Nanobody substitutions against acylphosphatase

Target, acylphosphatase: MREMAAIVRGRVQGVWFRGWTRETARAIGATGWVRNLPDGTVEILAHGTDAQLDQLEAALWQGPPLARVTAIESRRADTDAPLPDFSVRR

Starting nanobody (both chains are numbered sequentially): QVQLQESGGGLVQAGGSLRLSCAASGTISSFLFMGWYRQAPGKERELVASIASSGSTYYADSVKGRFTISRDNAKNTVYLQMNSLKPEDTAVYYCAVTRKRGGLVSLFDNYWGQGTQVTVSS

The predicted pose of the binder on its target:
């Protein structure tokens, strides 16, 4: 299993980005969480195969219809403790 | 290609109700998200309500408790029931749907209706 930590920048708060990410990740079969950060970005931690994480990262670039994503900073590592579901976090 | 047709808009007194409908060509069970958006004169388009294929719903804070989104797969239709309407709800309301694109790189296609006017008089 792989872990992806990502920071999404742009017009990504107030456009249902977190709920959209949760539903999208669940449809892909990735687990993890998403939260808003105080600086206006969205933080994601995701667990899945490289193929699932590739799908999720591509989806994050598109975002929900009113989002405008300008940058994603992401990194991946191996994980032995994947999360069991995908949630919206504080 | 998906075509969307909104209906149910019109003029209504404050406190009244309207039900918007959005009929989609094709099978709406293939859509990951369906939603209603609105744009008032001089303002940016905003999300009002959305329903995911899972059944999960989202409502903007300004409409919670007053508006209800629903879908009818047999009729390929999504609805927005709008109760307790206020003058600030006056806008063009747009239906939008999101379909997962197939293939090696999974992307999403977004389709928009042409909009229906809702006017709430005081």
């Amino acid at each position: 299993m792989r872990e992806m930590a990502a920071i999404v920048r742009g017009r990504v708060q107030g456009v249902w980005f977190r709920g959209w990410t949760r539903e999208t990740a669940r449809a892909i079969g990735a687990t993890g969480w998403v939260r808003n950060l105080p600086d206006g970005t969205v933080e994601i931690l995701a667990h899945g195969t490289d193929a699932q994480l590739d799908q999720l990262e591509a989806a994050l670039w598109q975002g929900p219809p009113l989002a405008r994503v300008t940058a994603i900073e992401s990194r991946r590592a191996d994980t032995d403790a994947p999360l069991p579901d995908f949630s919206v976090r504080r | 290609q998906v075509q969307l047709q909104e209906s149910g808009g019109g003029l209504v007194q404050a406190g009244g109700s309207l039900r918007l409908s959005c009929a989609a060509s094709g099978t709406i069970s293939s859509f990951l998200f369906m939603g209603w958006y609105r744009q008032a004169p001089g303002k940016e388009r905003e999300l009002v309500a959305s329903i995911a294929s899972s059944g999960s719903t989202y409502y903007a804070d300004s409409v919670k408790g007053r508006f209800t989104i629903s879908r009818d797969n047999a009729k390929n239709t999504v609805y927005l029931q709008m109760n307790s309407l206020k003058p600030e709800d006056t806008a063009v309301y747009y239906c939008a749907v999101t379909r997962k694109r197939g293939g090696l790189v999974s992307l999403f296609d977004n389709y928009w209706g042409q909009g229906t006017q809702v006017t709430v008089s005081s």

All structures and binding effects here are computed estimates, which only experiments could confirm.

1. What does Ser50Arg, in the nanobody's CDR2, do to the starting design? Prediction: The substitution is computed to be unfavorable. Ser50 rests against the target's Trp16, and with arginine the model finds no reliable binding mode. A long, charged side chain probably fits poorly where a small one meets this ring. The starting sequence remains the working design.

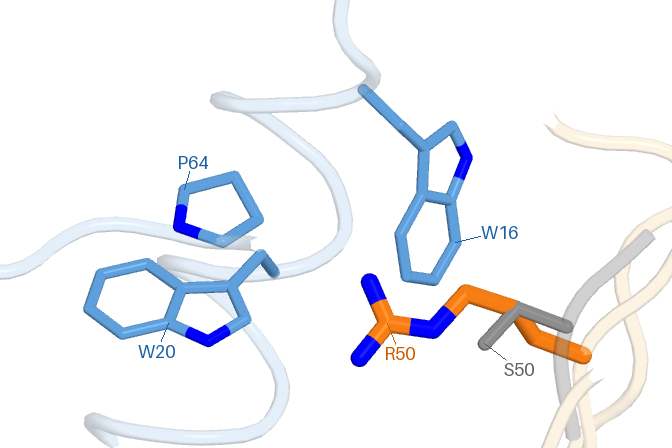
Ser50Arg beside target Trp16, Trp20 and Pro64, with the old side chain gray, the new one orange and target residues blue. Only one of the repeated predictions is pictured each time, with dashes for its possible hydrogen bonds; the text follows the consensus of the predictions, so the two can differ.

2. How does Ala52Asn, also in CDR2, fare? Prediction: It scores below the working design and is dropped. Ala52 lies against the target's Glu23, whereas the asparagine design cannot be placed with confidence. Asparagine could in principle hydrogen bond to glutamate, but there may be room here for little more than a methyl group.

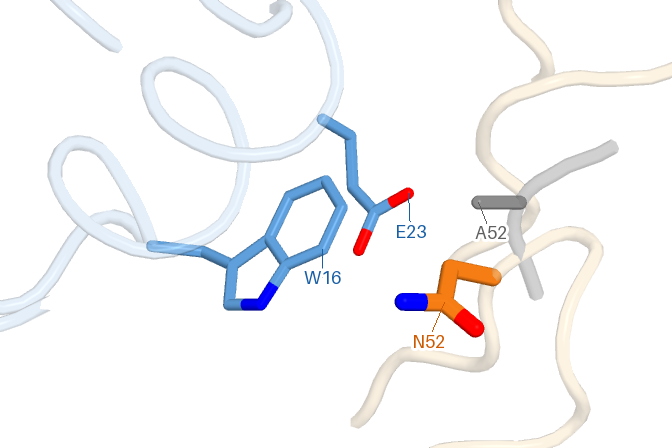
Ala52Asn with target Trp16 and Glu23.

3. What follows from Val105Pro, Phe108Lys and Asn110Arg together in CDR3? Prediction: The combination is computed to be unfavorable and is not kept. Phe108 covers the target's Trp20, Thr24, Ala59 and Gln62, while Val105 has no lasting contact and Asn110 only grazes Gln62 and Pro65. The new design has no dependable pose. Putting lysine on a largely nonpolar patch is a plausible cause, though the three effects cannot be separated.

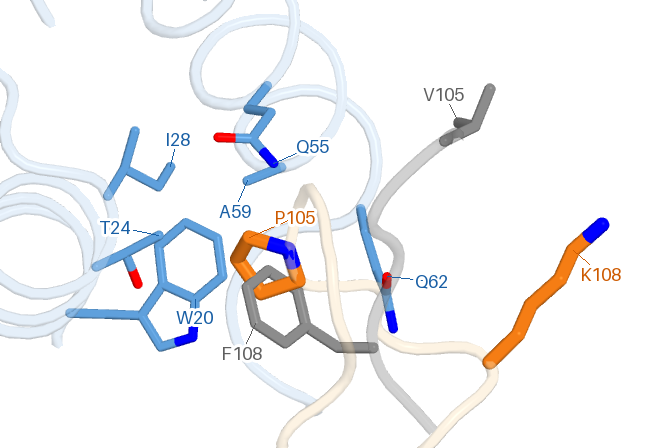
Phe108Lys and Val105Pro overlaid near target Trp20, Thr24, Ile28, Gln55, Ala59 and Gln62.

4. Where do Leu32Val and Phe33Pro in CDR1, with Asp109Thr in CDR3, leave the design? Prediction: It scores below the working design, which stays. Leu32 and Asp109 touch the target only lightly, but Phe33 sits against target Trp16, Trp20 and Glu23. Proline would cover less of that surface and constrain the loop, which may be why no convincing complex emerges.

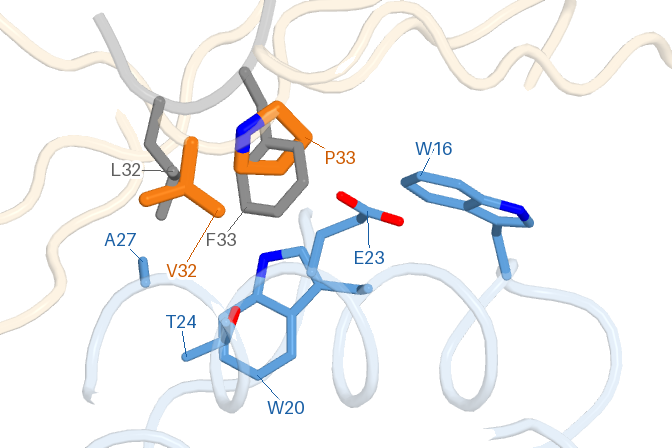
Phe33Pro and Leu32Val with target Trp16, Trp20, Glu23, Thr24 and Ala27.

5. What is the effect of Phe33Trp, Ser56His and Phe108Ser, one in each CDR? Prediction: This set is computed to be unfavorable and is discarded. It alters both phenylalanines that meet the target's tryptophans, along with the serine that hydrogen bonds to target Glu23, and the binding mode becomes uncertain. Crowding at 33, a lost bond at 56 or reduced coverage at 108 could each contribute.

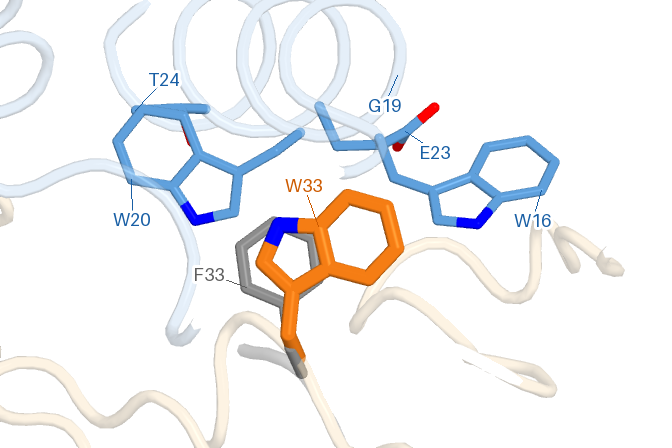
Phe33Trp with target Trp16, Gly19, Trp20, Glu23 and Thr24.

6. How do the CDR3 substitutions Lys100Ser, Phe108Tyr and Asp109His compare? Prediction: Together they score below the working design and are set aside. No trustworthy pose results. Lys100 has no stable target contact and Asp109 just brushes target Gln62, so suspicion falls on the hydroxyl that tyrosine brings to the patch around Trp20 and Ala59. A change in loop shape is also possible.

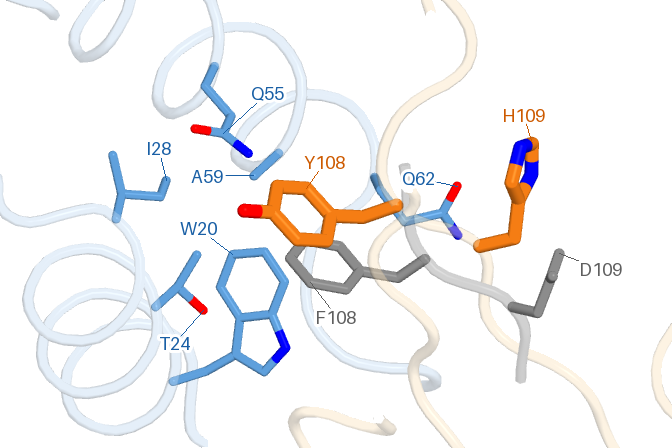
Phe108Tyr and Asp109His with target Trp20, Thr24, Ile28, Gln55, Ala59 and Gln62.

7. What happens with Ser54Asp alone, in CDR2? Prediction: It scores far above the starting sequence and becomes the working design. Ser54 hydrogen bonds to the target's Glu23, while Asp54 forms a salt bridge with Arg26 on the same helix. That attraction appears to outweigh having two negative charges close together. Other contacts shift too: the binder's Leu32 gains target Ala27, Phe33 trades Glu23 for Gly19, and Leu47 gains Val15. Ser50 leaves Trp16, and Ser56 loses its bond to Glu23.

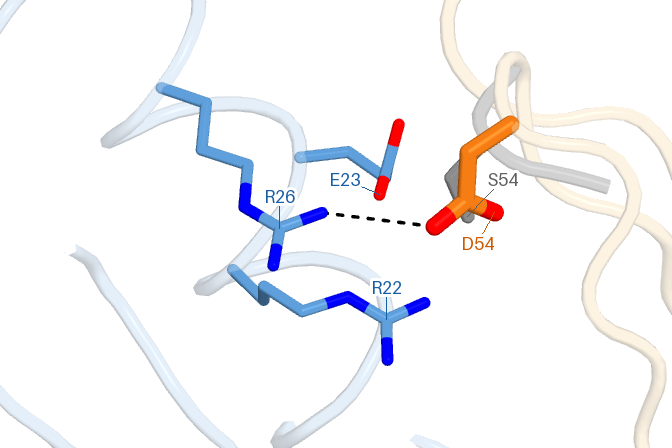
Ser54Asp, with the earlier binder overlaid, beside target Arg22, Glu23 and Arg26.

8. What comes of Phe33Leu in CDR1 with Leu104Arg and Phe108Gly in CDR3? Prediction: The trio is computed to be favorable, and all three are carried forward. Leu33 keeps the target's Trp16 and Trp20 and exchanges Gly19 for Glu23, so an aromatic ring seems unnecessary there. Gly108 gives up packing on Thr24, Ala27, Ile28 and Ala59 but makes a backbone hydrogen bond to Gln62. Neither residue at 104 holds a target contact. Elsewhere, the binder's Arg45 gains a backbone bond to Arg11 and Ser50 returns to Trp16, while Ser53 and Thr98 lose hydrogen bonds. These mixed changes do not single out a cause.

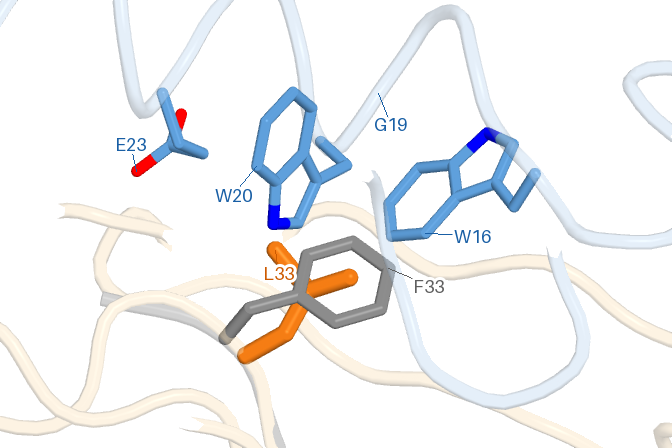
Phe33Leu with target Trp16, Gly19, Trp20 and Glu23.

9. How does the design respond to Leu33Ile in CDR1 with Ser106Val and Gly108Ile in CDR3? Prediction: It scores above the working design and replaces it. Ile33 touches the same residues as leucine. Where Ser106 has no lasting contact, Val106 nestles against the target's Ala27 and Ile28 and bonds to Gln55 through its backbone. Ile108 keeps the backbone bond to Gln62 and adds packing on Trp20 and Thr24. The binder's Leu32 also regains Ala27, and Thr98 its bond to Trp20. Fuller coverage of the nonpolar helix face is a likely reason for the gain.

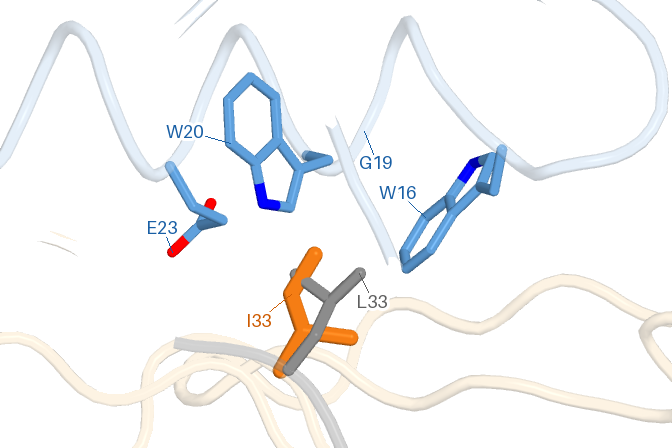
Leu33Ile with target Trp16, Gly19, Trp20 and Glu23.

10. What does Leu32Asn do by itself in CDR1? Prediction: It is computed to be strongly unfavorable, so leucine stays. Leu32 lies across the target's Glu23 and Ala27, but asparagine merely skims Glu23. The binder's Val106 also loses its backbone bond to Gln55. A polar amide is a poor partner for alanine's methyl group, and this single substitution suggests that nonpolar contact at 32 matters.

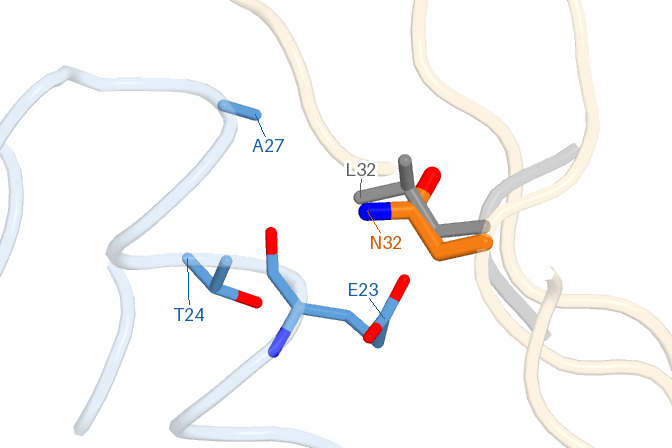
Leu32Asn with target Glu23, Thr24 and Ala27.

11. What is the result of Tyr58Phe in CDR2 with Arg104His and Asp109Ser in CDR3? Prediction: The design scores about level with the working design and is not adopted. Phe58 meets the target's Trp16 as tyrosine does, suggesting that the hydroxyl is dispensable. Positions 104 and 109 stay at the fringe, only grazing target Gln55 and Gln62 respectively, before and after.

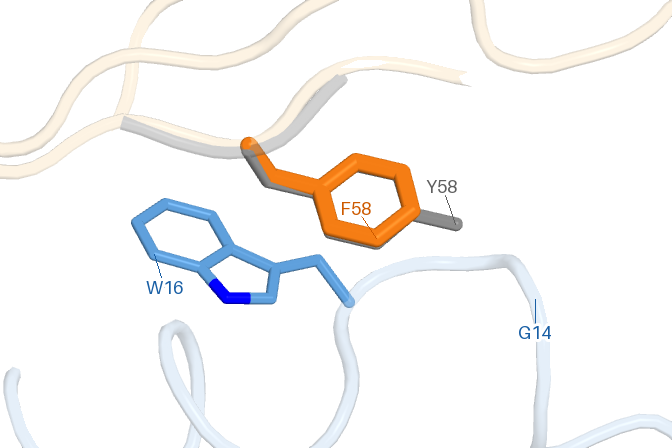
Tyr58Phe with target Gly14 and Trp16.

12. How do Leu32Ile, Ile51Gly and Val106Pro, spread across the three CDRs, fare? Prediction: They score below the working design and are not retained. Ile32 keeps the target's Glu23 but moves from Ala27 to Thr24. Pro106 rests on Gln55, without valine's backbone bond or its packing on Ala27 and Ile28. New contacts from the binder's Lys100 to the Ala27 backbone and from Ile108 to Ala59 evidently do not compensate. Position 51 hardly meets Trp16 either way, although glycine could loosen the nanobody's own structure.

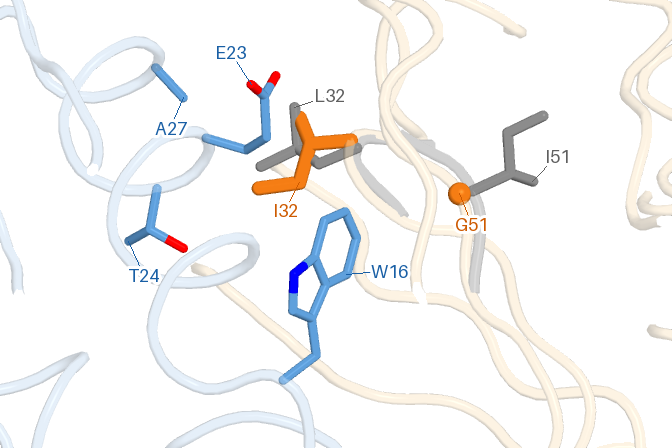
Leu32Ile and Ile51Gly with target Trp16, Glu23, Thr24 and Ala27.

13. What follows from Leu32Arg, Asp54Ser and Ile108Val, again one per CDR? Prediction: The design scores far below the working design, which stands. The model can no longer settle on a pose. Asp54, by now paired with both Arg22 and Arg26 of the target, loses its charge, and the side chain at 108, facing Trp20 and Thr24, shrinks. Arginine at 32 puts a charge beside Ala27, echoing the polar substitution in design 10, but its share of the loss is unknown.

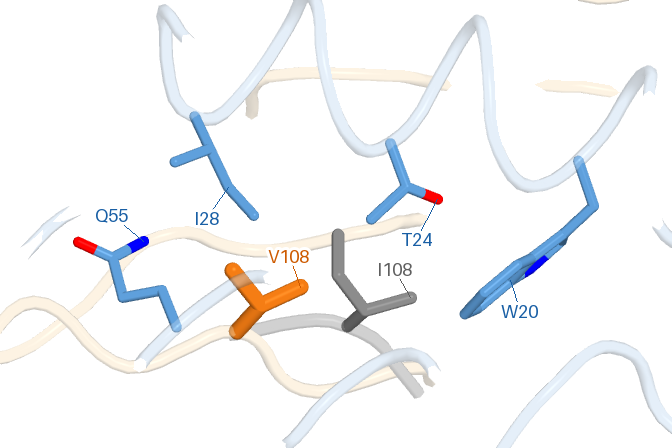
Ile108Val with target Trp20, Thr24, Ile28 and Gln55.

14. What if Asp54Ser in CDR2 is combined with Val106Ser and Ile108Phe in CDR3? Prediction: The combination is computed to be roughly neutral, and the working design is unchanged. Ser54 swaps the two salt bridges for a hydrogen bond to the target's Glu23. Ser106 leaves Ala27 and Ile28 but bonds twice to Gln55, while Phe108 spreads over Thr24, Ala27, Ile28 and Ala59, giving up Trp20 and the Gln62 bond. The binder's Ile33 and Ala52 lose Trp16. The ring may cover what valine vacates, and Asp54 is evidently not essential in every setting.

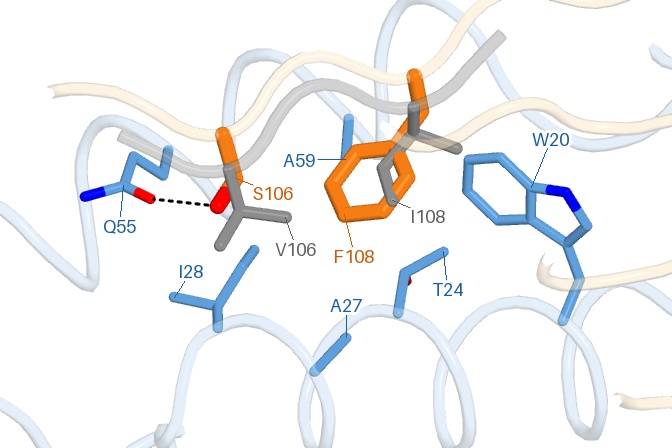
Ile108Phe and Val106Ser with target Trp20, Thr24, Ala27, Ile28, Gln55 and Ala59.

15. What is the effect of Tyr58Leu in CDR2 with Ala96Thr and Asn110Phe in CDR3? Prediction: They are computed to be strongly unfavorable and are dropped. In the working design, Tyr58 lies on the target's Trp16, Ala96 and Asn110 both touch Pro65, and Asn110 hydrogen bonds to the Gly63 backbone. The new design yields no credible pose. Phenylalanine's side chain cannot make that bond, and two larger residues may crowd the target loop. Losing the ring at 58 could also contribute.

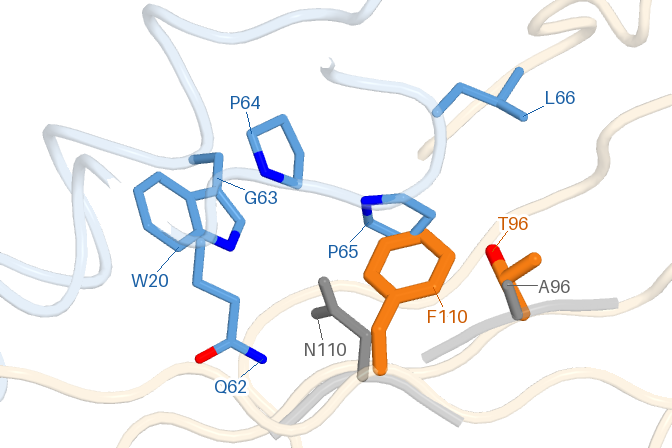
Asn110Phe and Ala96Thr overlaid near target Trp20 and the stretch from Gln62 to Leu66.

16. Where do Ile33Tyr, Asp54Ser and Thr98Pro, one in each CDR, lead? Prediction: The result scores far below the working design and is discarded. Its placement on the target is uncertain. Ile33 and Thr98 both lean on the target's Trp20, and Thr98 also hydrogen bonds to it. Proline lacks threonine's hydroxyl, tyrosine may be too long or polar for the site, and serine cannot form salt bridges to Arg22 and Arg26. Any of these could matter.

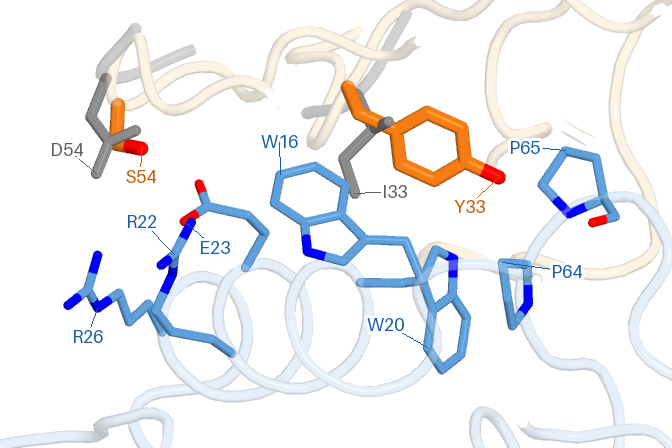
Ile33Tyr and Asp54Ser overlaid near target Trp16, Trp20, Arg22, Glu23, Arg26, Pro64 and Pro65.

17. What does Ile33Leu do alone in CDR1? Prediction: It scores about the same as the working design, and isoleucine is kept. Both isomers contact the target's Trp16, Trp20 and Glu23, although with leucine the binder's Thr98 loses its bond to Trp20. Branching seems to matter little here, which suggests that the gain in design 9 comes mainly from positions 106 and 108.

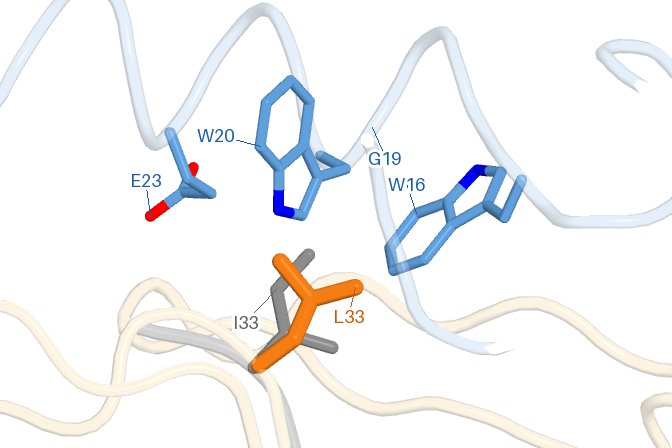
Ile33Leu with target Trp16, Gly19, Trp20 and Glu23.

18. How do Ile33Tyr in CDR1, Asp54Ser in CDR2 and Val106Asn in CDR3 compare? Prediction: This set is computed to be strongly unfavorable and is not kept. No reliable complex emerges. It removes the salt bridges to the target's arginines and brings polar groups to positions facing Trp16, Trp20, Ala27 and Ile28. Design 14 tolerates serine at both 54 and 106, so the tyrosine shared with design 16 is a reasonable suspect, though it is never tested alone.

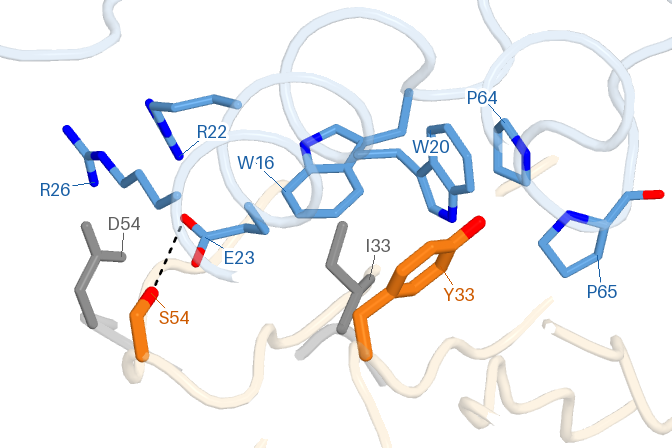
Ile33Tyr and Asp54Ser with target Trp16, Trp20, Arg22, Glu23, Arg26, Pro64 and Pro65.

The best overall is design 9, which scores far above the start and has a confidently predicted interface. It carries Phe33Ile, Ser54Asp, Leu104Arg, Ser106Val and Phe108Ile.

Final sequence: QVQLQESGGGLVQAGGSLRLSCAASGTISSFLIMGWYRQAPGKERELVASIASDGSTYYADSVKGRFTISRDNAKNTVYLQMNSLKPEDTAVYYCAVTRKRGGRVVLIDNYWGQGTQVTVSS

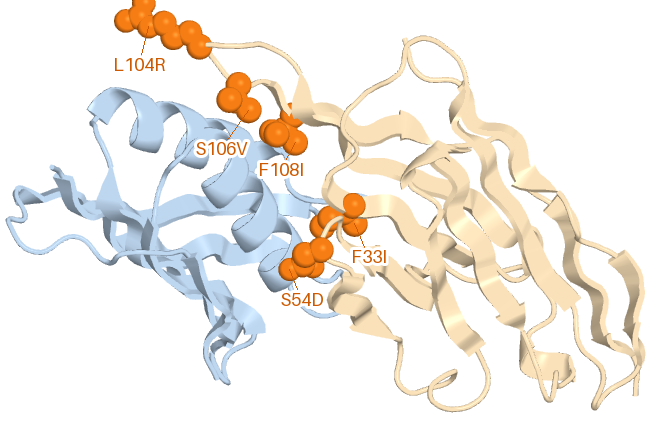
The final complex, with the target pale blue, the binder pale orange and side chains that differ from the start as orange spheres.

Against this target, the predictions favor nonpolar coverage of Trp16, Trp20 and the helix face running to Ala27 and Ile28. On the binder, that means leucine at 32, isoleucine or leucine at 33, and an aromatic ring at 58. Val106 with Ile108 combines packing with backbone bonds to target Gln55 and Gln62, and Ser106 with Phe108 scores similarly in a design that also has Ser54. Aspartate at 54, facing target Arg22 and Arg26, gives the clearest single predicted gain, though its value seems to depend on the other residues.

The modelled interface also uses the binder's Thr98 against Trp20, and Ala96 and Asn110 against the loop around Pro65. Framework residues Tyr37, Arg45 and Trp112 lie along that loop and Glu44 pairs with target Arg11, but none of these four is varied. Positions 104 and 109 appear permissive.

The predictions argue most directly against asparagine at 32 and against replacing the small residues at 50 and 52 with arginine and asparagine respectively. With less certainty, since these come only in combinations, they disfavor tyrosine, tryptophan or proline at 33, proline at 98 or 106, charged or polar side chains at 108, and added bulk at 96 and 110.